The target is a bacterial AMMECR1 domain-containing protein.

Target sequence: MKPAELARLTVEKYIKERQAPLAPSALIGIDVEKAGTFVSIKTNDGDLRGCIGTIFPTKSTVIEEIIHNAITAATEDPRFEEIQRQELNSLIYSVDILYPPEPVRSFDELDPKIYGIIVAAKSGRQALLLPDLEGIDTVEDQVGICKNKAGIPLNESIAIQRFKVERHPE

Starting minibinder: MKRSAAYIVRLPPDGNLRASVERTFRLIVKRSGDPEYREKFFERMLRLATRLRERGFRSVAIAEDLR

This is the structural model for those sequences.
């Protein structure tokens, strides 16, 4: 079973039956035992319907992480009402597997095409950007946009972490 | 190829959850938006954050597509 197929199975079963599916023993293309994940749900038209994630693993397996984040994305994303049964045939799923973030010492260790980033200020403000985003071509753009998402003034100092992502679309 | 940016909601086990949620909420929802929508959005964020903190989560990320 592919990761996105697990996300679909999970959402469909939960909306219909209010039960999580039985966890499969393995997923195709997944070698890690634990990971933070993002589950993205979109309509057939490409509109966002829900997207919830964890940066660090909170479950004992990546499979359980995906199941949890799929249910949360479908039923508890604050931007949207819970997914309804009649919508289920018009949804598209994607799962991102996050490799553990690591601190960087300088901008030389960043690459907006390869690494996502997390920026954090002493105030506790933080945000992230995934790698390889359209229109984000320089480290300066990546860092500046991420600081803006976090509400961090441009001249305020930050700690930066970098991470890789594996995307598993449907 | 579309990829998401995410807002991170911190879920401090001993801290002021409402303040943490409000900080992230202000980044997502414009100040000039419809007051009724803003209030509903905030209450949904607080409900999610409360439930996840009770389950032992330290943070949750709410992702959007960049446009």
């Amino acid at each position: 079973m592919k990761p996105a197929e697990l996300a679909r199975l999970t959402v469909e079963k939960y909306i219909k039956e209010r039960q999580a599916p039985l966890a499969p023993s393995a997923l195709i293309g997944i070698d890690v035992e634990k990971a933070g994940t993002f589950v993205s749900i979109k309509t057939n038209d490409g509109d966002l319907r829900g997207c919830i994630g964890t940066i660090f693993p909170t479950k004992s397996t990546v499979i359980e992480e995906i199941i949890h984040n799929a249910i949360t994305a479908a039923t508890e994303d604050p931007r949207f009402e819970e997914i309804q049964r009649q919508e289920l045939n018009s949804l598209i799923y994607s799962v991102d597997i996050l490799y553990p973030p690591e601190p960087v010492r300088s901008f030389d260790e960043l690459d907006p095409k390869i690494y996502g980033i997390i920026v954090a200020a002493k105030s506790g403000r933080q945000a992230l950007l995934l790698p390889d985003l359209e229109g984000i071509d320089t480290v300066e753009d990546q860092v500046g946009i991420c600081k803006n998402k976090a509400g961090i003034p441009l001249n305020e100092s930050i700690a930066i972490q970098r991470f890789k992502v594996e995307r598993h679309p449907e | 190829m579309k990829r998401s940016a995410a807002y991170i909601v911190r879920l401090p086990p001993d801290g002021n959850l409402r303040a943490s949620v409000e900080r992230t909420f202000r980044l997502i929802v414009k100040r000039s938006g419809d007051p009724e929508y803003r209030e509903k959005f905030f209450e949904r964020m607080l409900r999610l954050a409360t439930r996840l903190r009770e389950r032992g989560f330290r943070s949750v990320a709410i992702a959007e597509d960049l446009r």

Every structure and binding verdict here comes from computation, with no experimental measurement behind it.

The first candidate puts tyrosine in place of Phe57, a binder loop residue resting against the target's Thr54, Thr58 and His68. Bottom line on this mutation: improved predicted binding, so it becomes the running best. Tyrosine keeps both threonines and trades His68 for Lys59. Its hydroxyl may suit this polar patch while the ring preserves the packing.

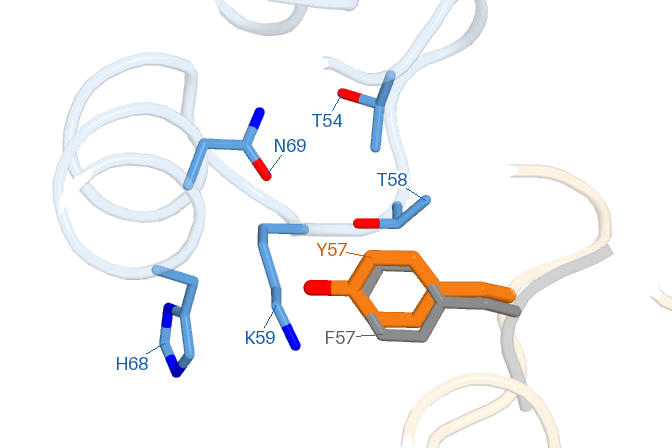
Tyrosine in place of Phe57, with the old side chain gray, the new one orange, and target residues including Thr54, Thr58, Lys59 and His68 blue. Only one of the repeated predictions is pictured each time, with dashes for its possible hydrogen bonds; some don't hold up in repeat predictions, and the text doesn't count them.

Next comes proline in place of the binder's Asp65, a loop residue with no lasting target contact in the running best. This binder should bind less avidly, and the mutation is dropped. Proline does touch the target's Leu48, but it stiffens the backbone and removes a charge that paired with target Lys42 in the starting model. Either could be the cost.

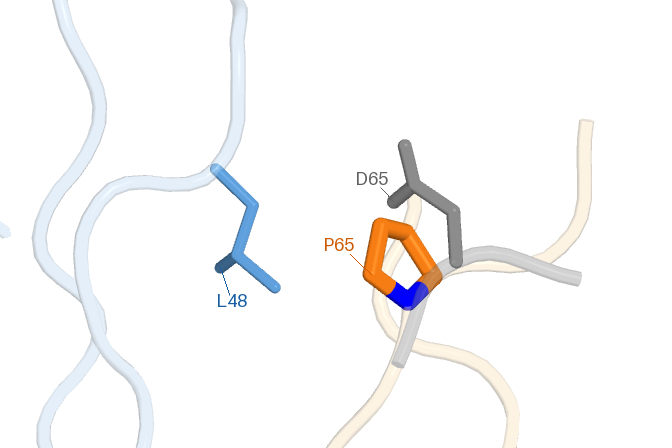
Proline in place of Asp65, beside the target's Leu48.

Arg51, in the binder's second helix, lies against target Glu76 and forms a salt bridge with it. With alanine in its place, the binder is predicted to bind far more weakly than the running best. The model no longer settles on a reliable pose, suggesting that this charge pair helps anchor the helix.

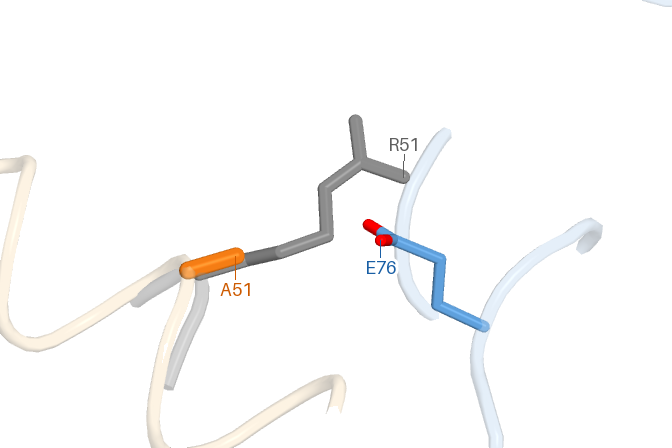
Alanine in place of Arg51, near the target's Glu76.

On the same helix, phenylalanine goes in place of Met45, which leans on target Pro78. The modelled interaction loses a great deal of strength against the running best. Phenylalanine still touches Pro78, so the contacts leave the loss largely unexplained. A rigid ring may fit poorly where methionine can bend.

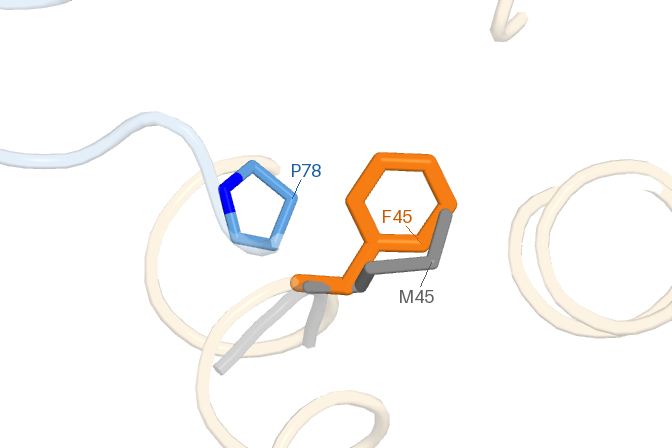
Phenylalanine in place of Met45, beside the target's Pro78.

The next candidate has asparagine in place of Arg3, in the binder's opening loop, and methionine in place of Ile28, in its first helix. Neither original residue holds a consistent target contact. Bottom line on the pair: improved predicted binding, and both are carried forward. Neither replacement makes a consistent contact in this model either, so the reason is unclear and neither can take the credit alone.

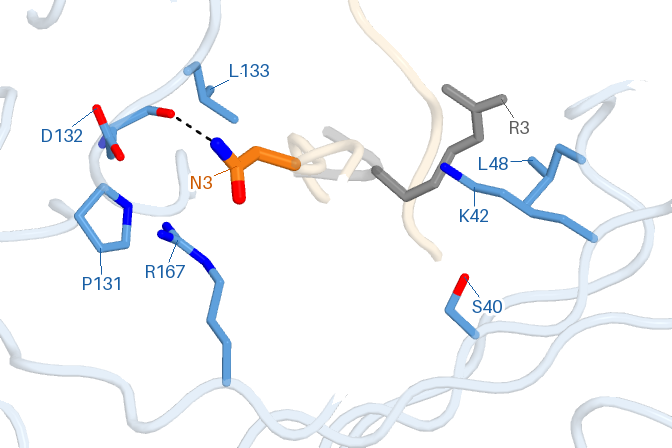
Asparagine in place of Arg3, with target residues including Ser40, Lys42 and Arg167.

Now isoleucine goes in place of the binder's Tyr57, which spans target Thr54, Thr58 and Lys59. This binder should bind less avidly than the running best, so tyrosine stays. Isoleucine reaches only Thr58. A short, branched side chain apparently cannot cover the surface that either aromatic ring did.

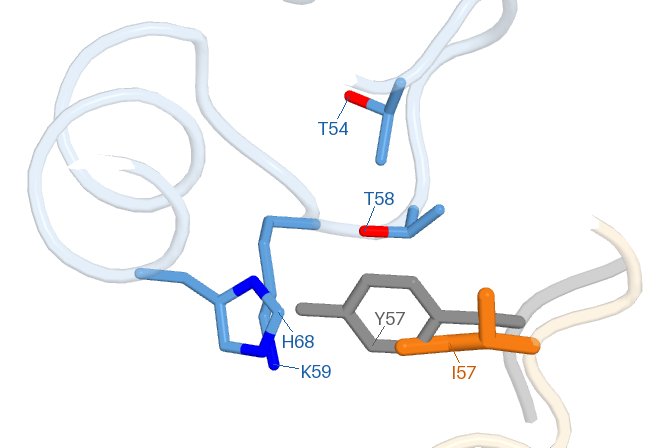
Isoleucine in place of Tyr57, with the target's Thr54, Thr58, Lys59 and His68.

Ala63, on the binder's second strand, touches target Phe38 and Cys51, and its backbone hydrogen-bonds to Cys51 and Arg79. With methionine in its place, the binder is predicted to bind more strongly and becomes the running best. Those contacts all survive, and the longer side chain also reaches target Leu130. It probably fills hydrophobic space that alanine left empty.

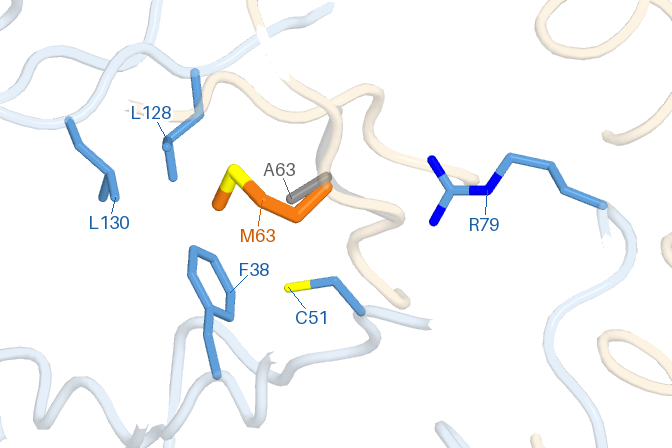
Methionine in place of Ala63, with target residues including Phe38, Cys51 and Leu130.

Back on the second helix, methionine goes in place of Phe41, which lies against target Pro78 and Arg79. The modelled interaction gains strength over the running best, and the mutation is kept. Methionine has the same two partners, so no new contact explains the gain. As at position 45, a flexible chain may follow this target loop better than a ring.

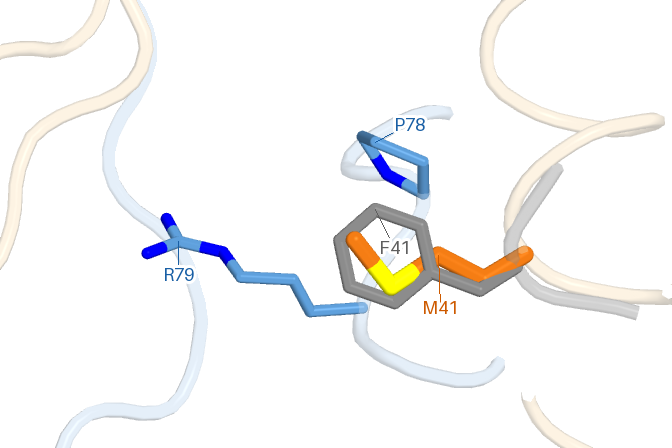
Methionine in place of Phe41, beside the target's Pro78 and Arg79.

Two mutations in the binder's first helix come together: lysine in place of Arg23, which touches target Arg125, and leucine in place of Met28, which by now touches target Arg79. Bottom line on the pair: poorer predicted binding, and neither is kept. Lysine hydrogen-bonds to the backbone of target Ser123 instead, while leucine loses Arg79. Methionine's longer reach may matter, though this candidate cannot separate the two effects.

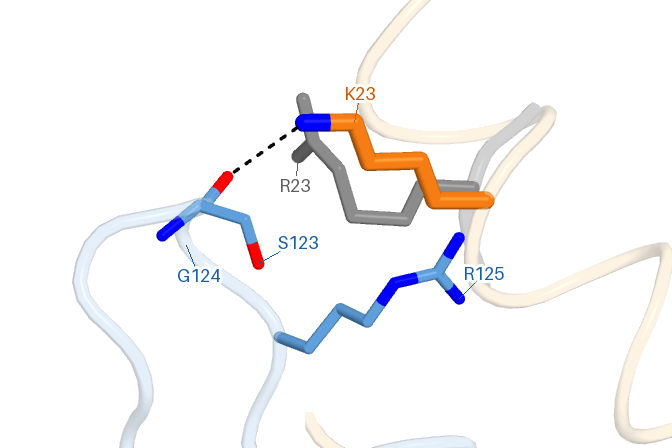
Lysine in place of Arg23, with the target's Ser123, Gly124 and Arg125.

Next is arginine in place of Lys30, a binder loop residue with no regular target partner. This binder should bind about as avidly as the running best, which stays unchanged. Arginine only grazes target Asn148 and Lys149, probably too lightly to matter.

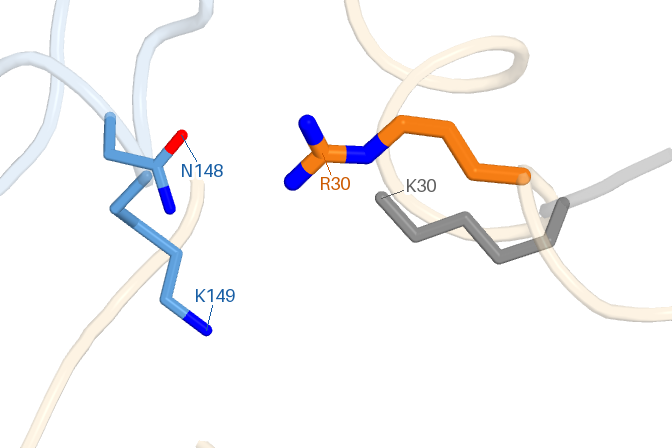
Arginine in place of Lys30, near the target's Asn148 and Lys149.

Another candidate combines arginine in place of the unengaged Lys30 with glutamate in place of Arg23, the binder's neighbor to target Arg125. It is predicted to bind about as strongly as the running best and is not adopted. Glutamate forms a salt bridge with Arg125, and Arg30 hydrogen-bonds to the backbone of target Asn148. Such polar bonds may only repay the cost of displacing water.

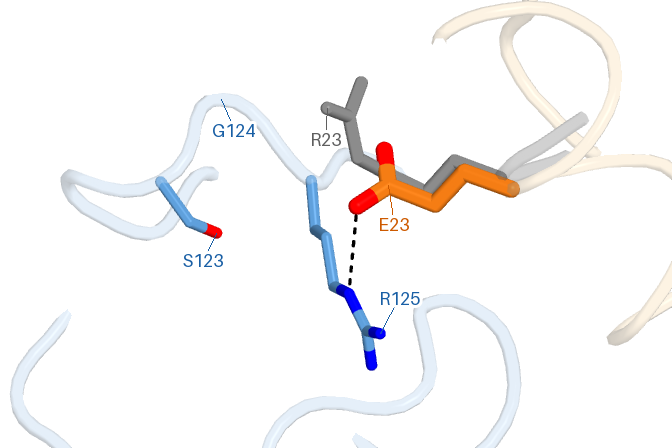
Glutamate in place of Arg23, with the target's Ser123, Gly124 and Arg125.

Valine then goes in place of the binder's own Leu48, which rests against target Glu76 from the second helix. The modelled interaction loses much of its strength against the running best. Valine still touches Glu76, but contacts shift elsewhere: binder Arg55 gains a salt bridge to Glu76, while Tyr37 and Tyr57 lose their links to target Arg79 and Thr58, respectively. Shorter and less suited to helices, valine may change how the whole helix sits.

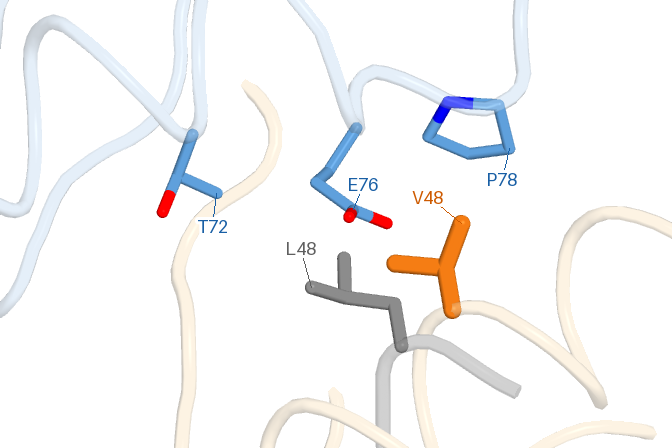
Valine in place of binder Leu48, with the target's Thr72, Glu76 and Pro78.

The next candidate has isoleucine in place of Arg44 and tryptophan in place of Ile62. Arg44, on the binder's second helix, touches target Pro78 and forms a salt bridge with Glu81, while Ile62, on the second strand, nestles against target Ile52, Pro78 and Arg79. Bottom line on the pair: far poorer predicted binding. No dependable pose emerges. The lost salt bridge, crowding by tryptophan, or both could be responsible.

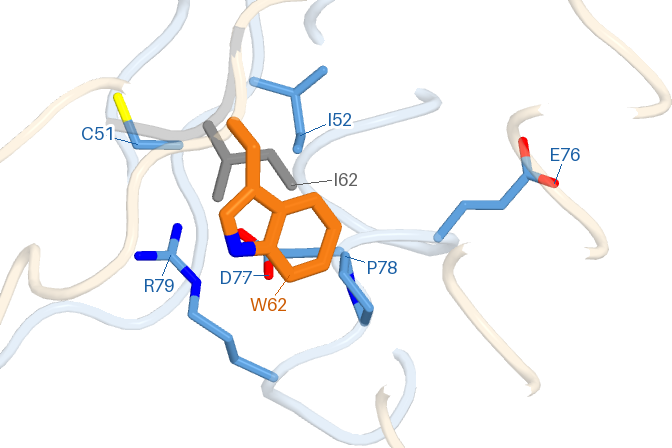
Tryptophan in place of Ile62, laid onto the earlier design's pose, with target residues including Ile52, Pro78 and Arg79.

On the binder's first strand, asparagine goes in place of Arg10, which touches target Gln126. This binder should bind about as avidly as the running best, so arginine remains. Asparagine gives up Gln126 and hydrogen-bonds to the backbone of target Gly124, apparently an even trade.

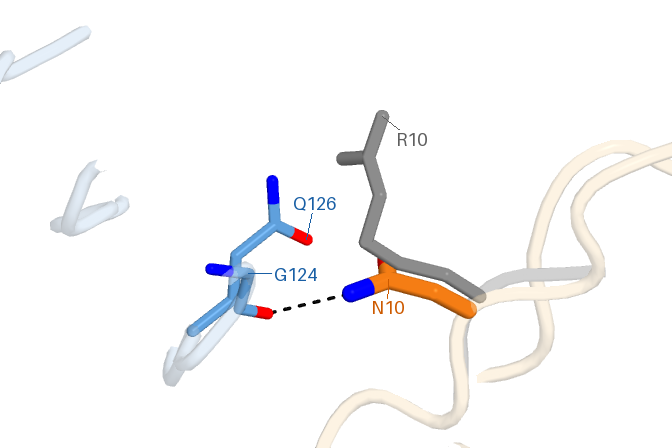
Asparagine in place of Arg10, with the target's Gly124 and Gln126.

Leucine in place of Ser4 comes together with tryptophan in place of Arg44. Ser4, on the binder's first strand, shares a backbone hydrogen bond with target Leu130 and touches Leu133, while Arg44 engages target Pro78 and Glu81. This binder is predicted to bind far more weakly than the running best. Its placement on the target becomes uncertain. Both candidates lacking Arg44 fare this way, which hints that its salt bridge matters, but each carries a second mutation that could be to blame.

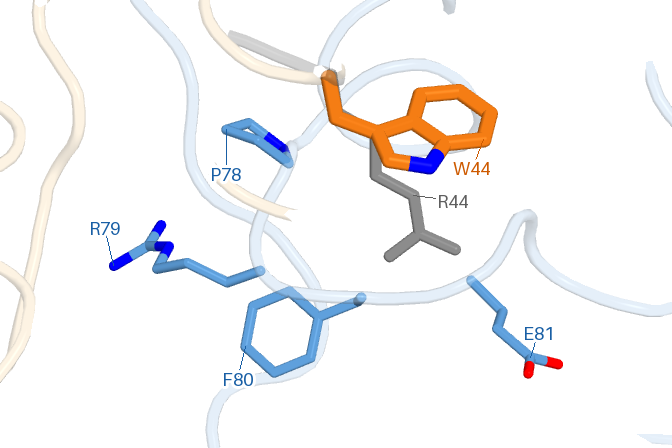
Tryptophan in place of Arg44, with the target's Pro78, Arg79, Phe80 and Glu81.

Now valine goes in place of the binder's Arg23, next to target Arg125. The modelled interaction roughly keeps the strength of the running best, which stands. Valine just brushes Arg125, suggesting that the original contact contributes little.

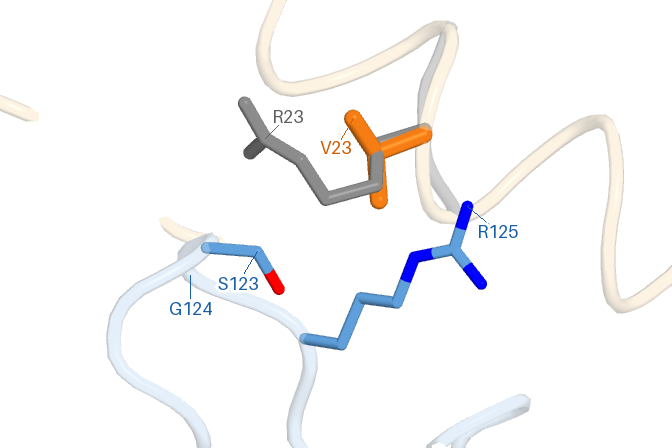
Valine in place of Arg23, with the target's Ser123, Gly124 and Arg125.

Asparagine is also tried in place of Arg23, again replacing the side chain that meets target Arg125. Bottom line on this mutation: predicted binding essentially unaffected, and it is not kept. Asparagine holds no lasting target contact. This position's tolerance makes leucine at 28 the likelier culprit in the earlier pairing with lysine, though neither was tested alone.

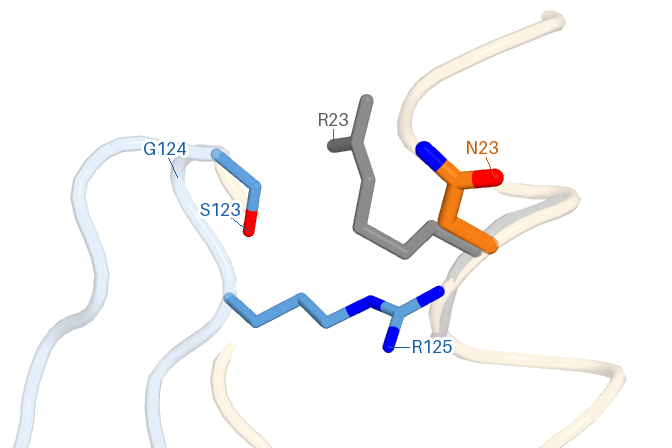
Asparagine in place of Arg23, with the target's Ser123, Gly124 and Arg125.

The overall best design carries Asn3, Met28, Met41, Tyr57 and Met63. It is predicted to bind far better than the start, with a confidently modelled interface.

Final sequence: MKNSAAYIVRLPPDGNLRASVERTFRLMVKRSGDPEYREKMFERMLRLATRLRERGYRSVAIMEDLR

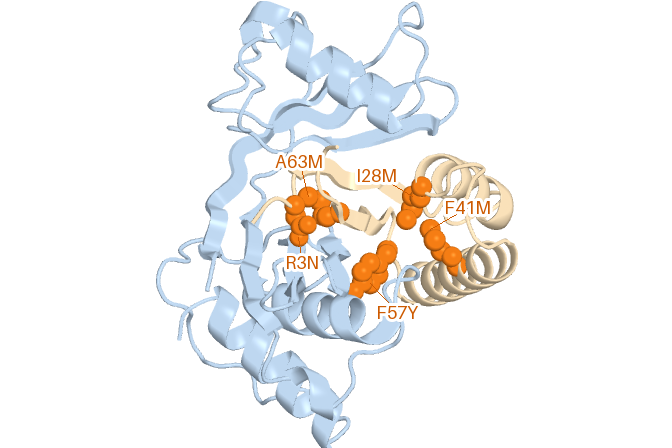
The final complex, with the target pale blue, the binder pale orange and the side chains that differ from the start as orange spheres.

The predictions favor a binder that grips this target with two strands and a helix. The strands make backbone hydrogen bonds from binder positions 4 and 6 to target Leu130 and Leu128, and from 61 and 63 to target Gly53 and Cys51. Position 63 does better with a long hydrophobic side chain that reaches Leu130. Nearby, position 57 favors an aromatic ring, ideally tyrosine, which hydrogen-bonds to target Lys59 in the final model.

Along the second helix, the predictions favor flexible methionines at 41 and 45 against target Pro78, leucine at 48, and arginine at 51 to pair with target Glu76. Arg44, paired with target Glu81, is also worth keeping, as are Ile62, Ser4 and Met28, though their evidence comes from double mutations. They disfavor phenylalanine at 41 or 45, smaller side chains at 48 or 51, isoleucine at 57 and proline at 65. Binder positions 10, 23 and 30 look tolerant, and new polar contacts there bring no clear predicted gain.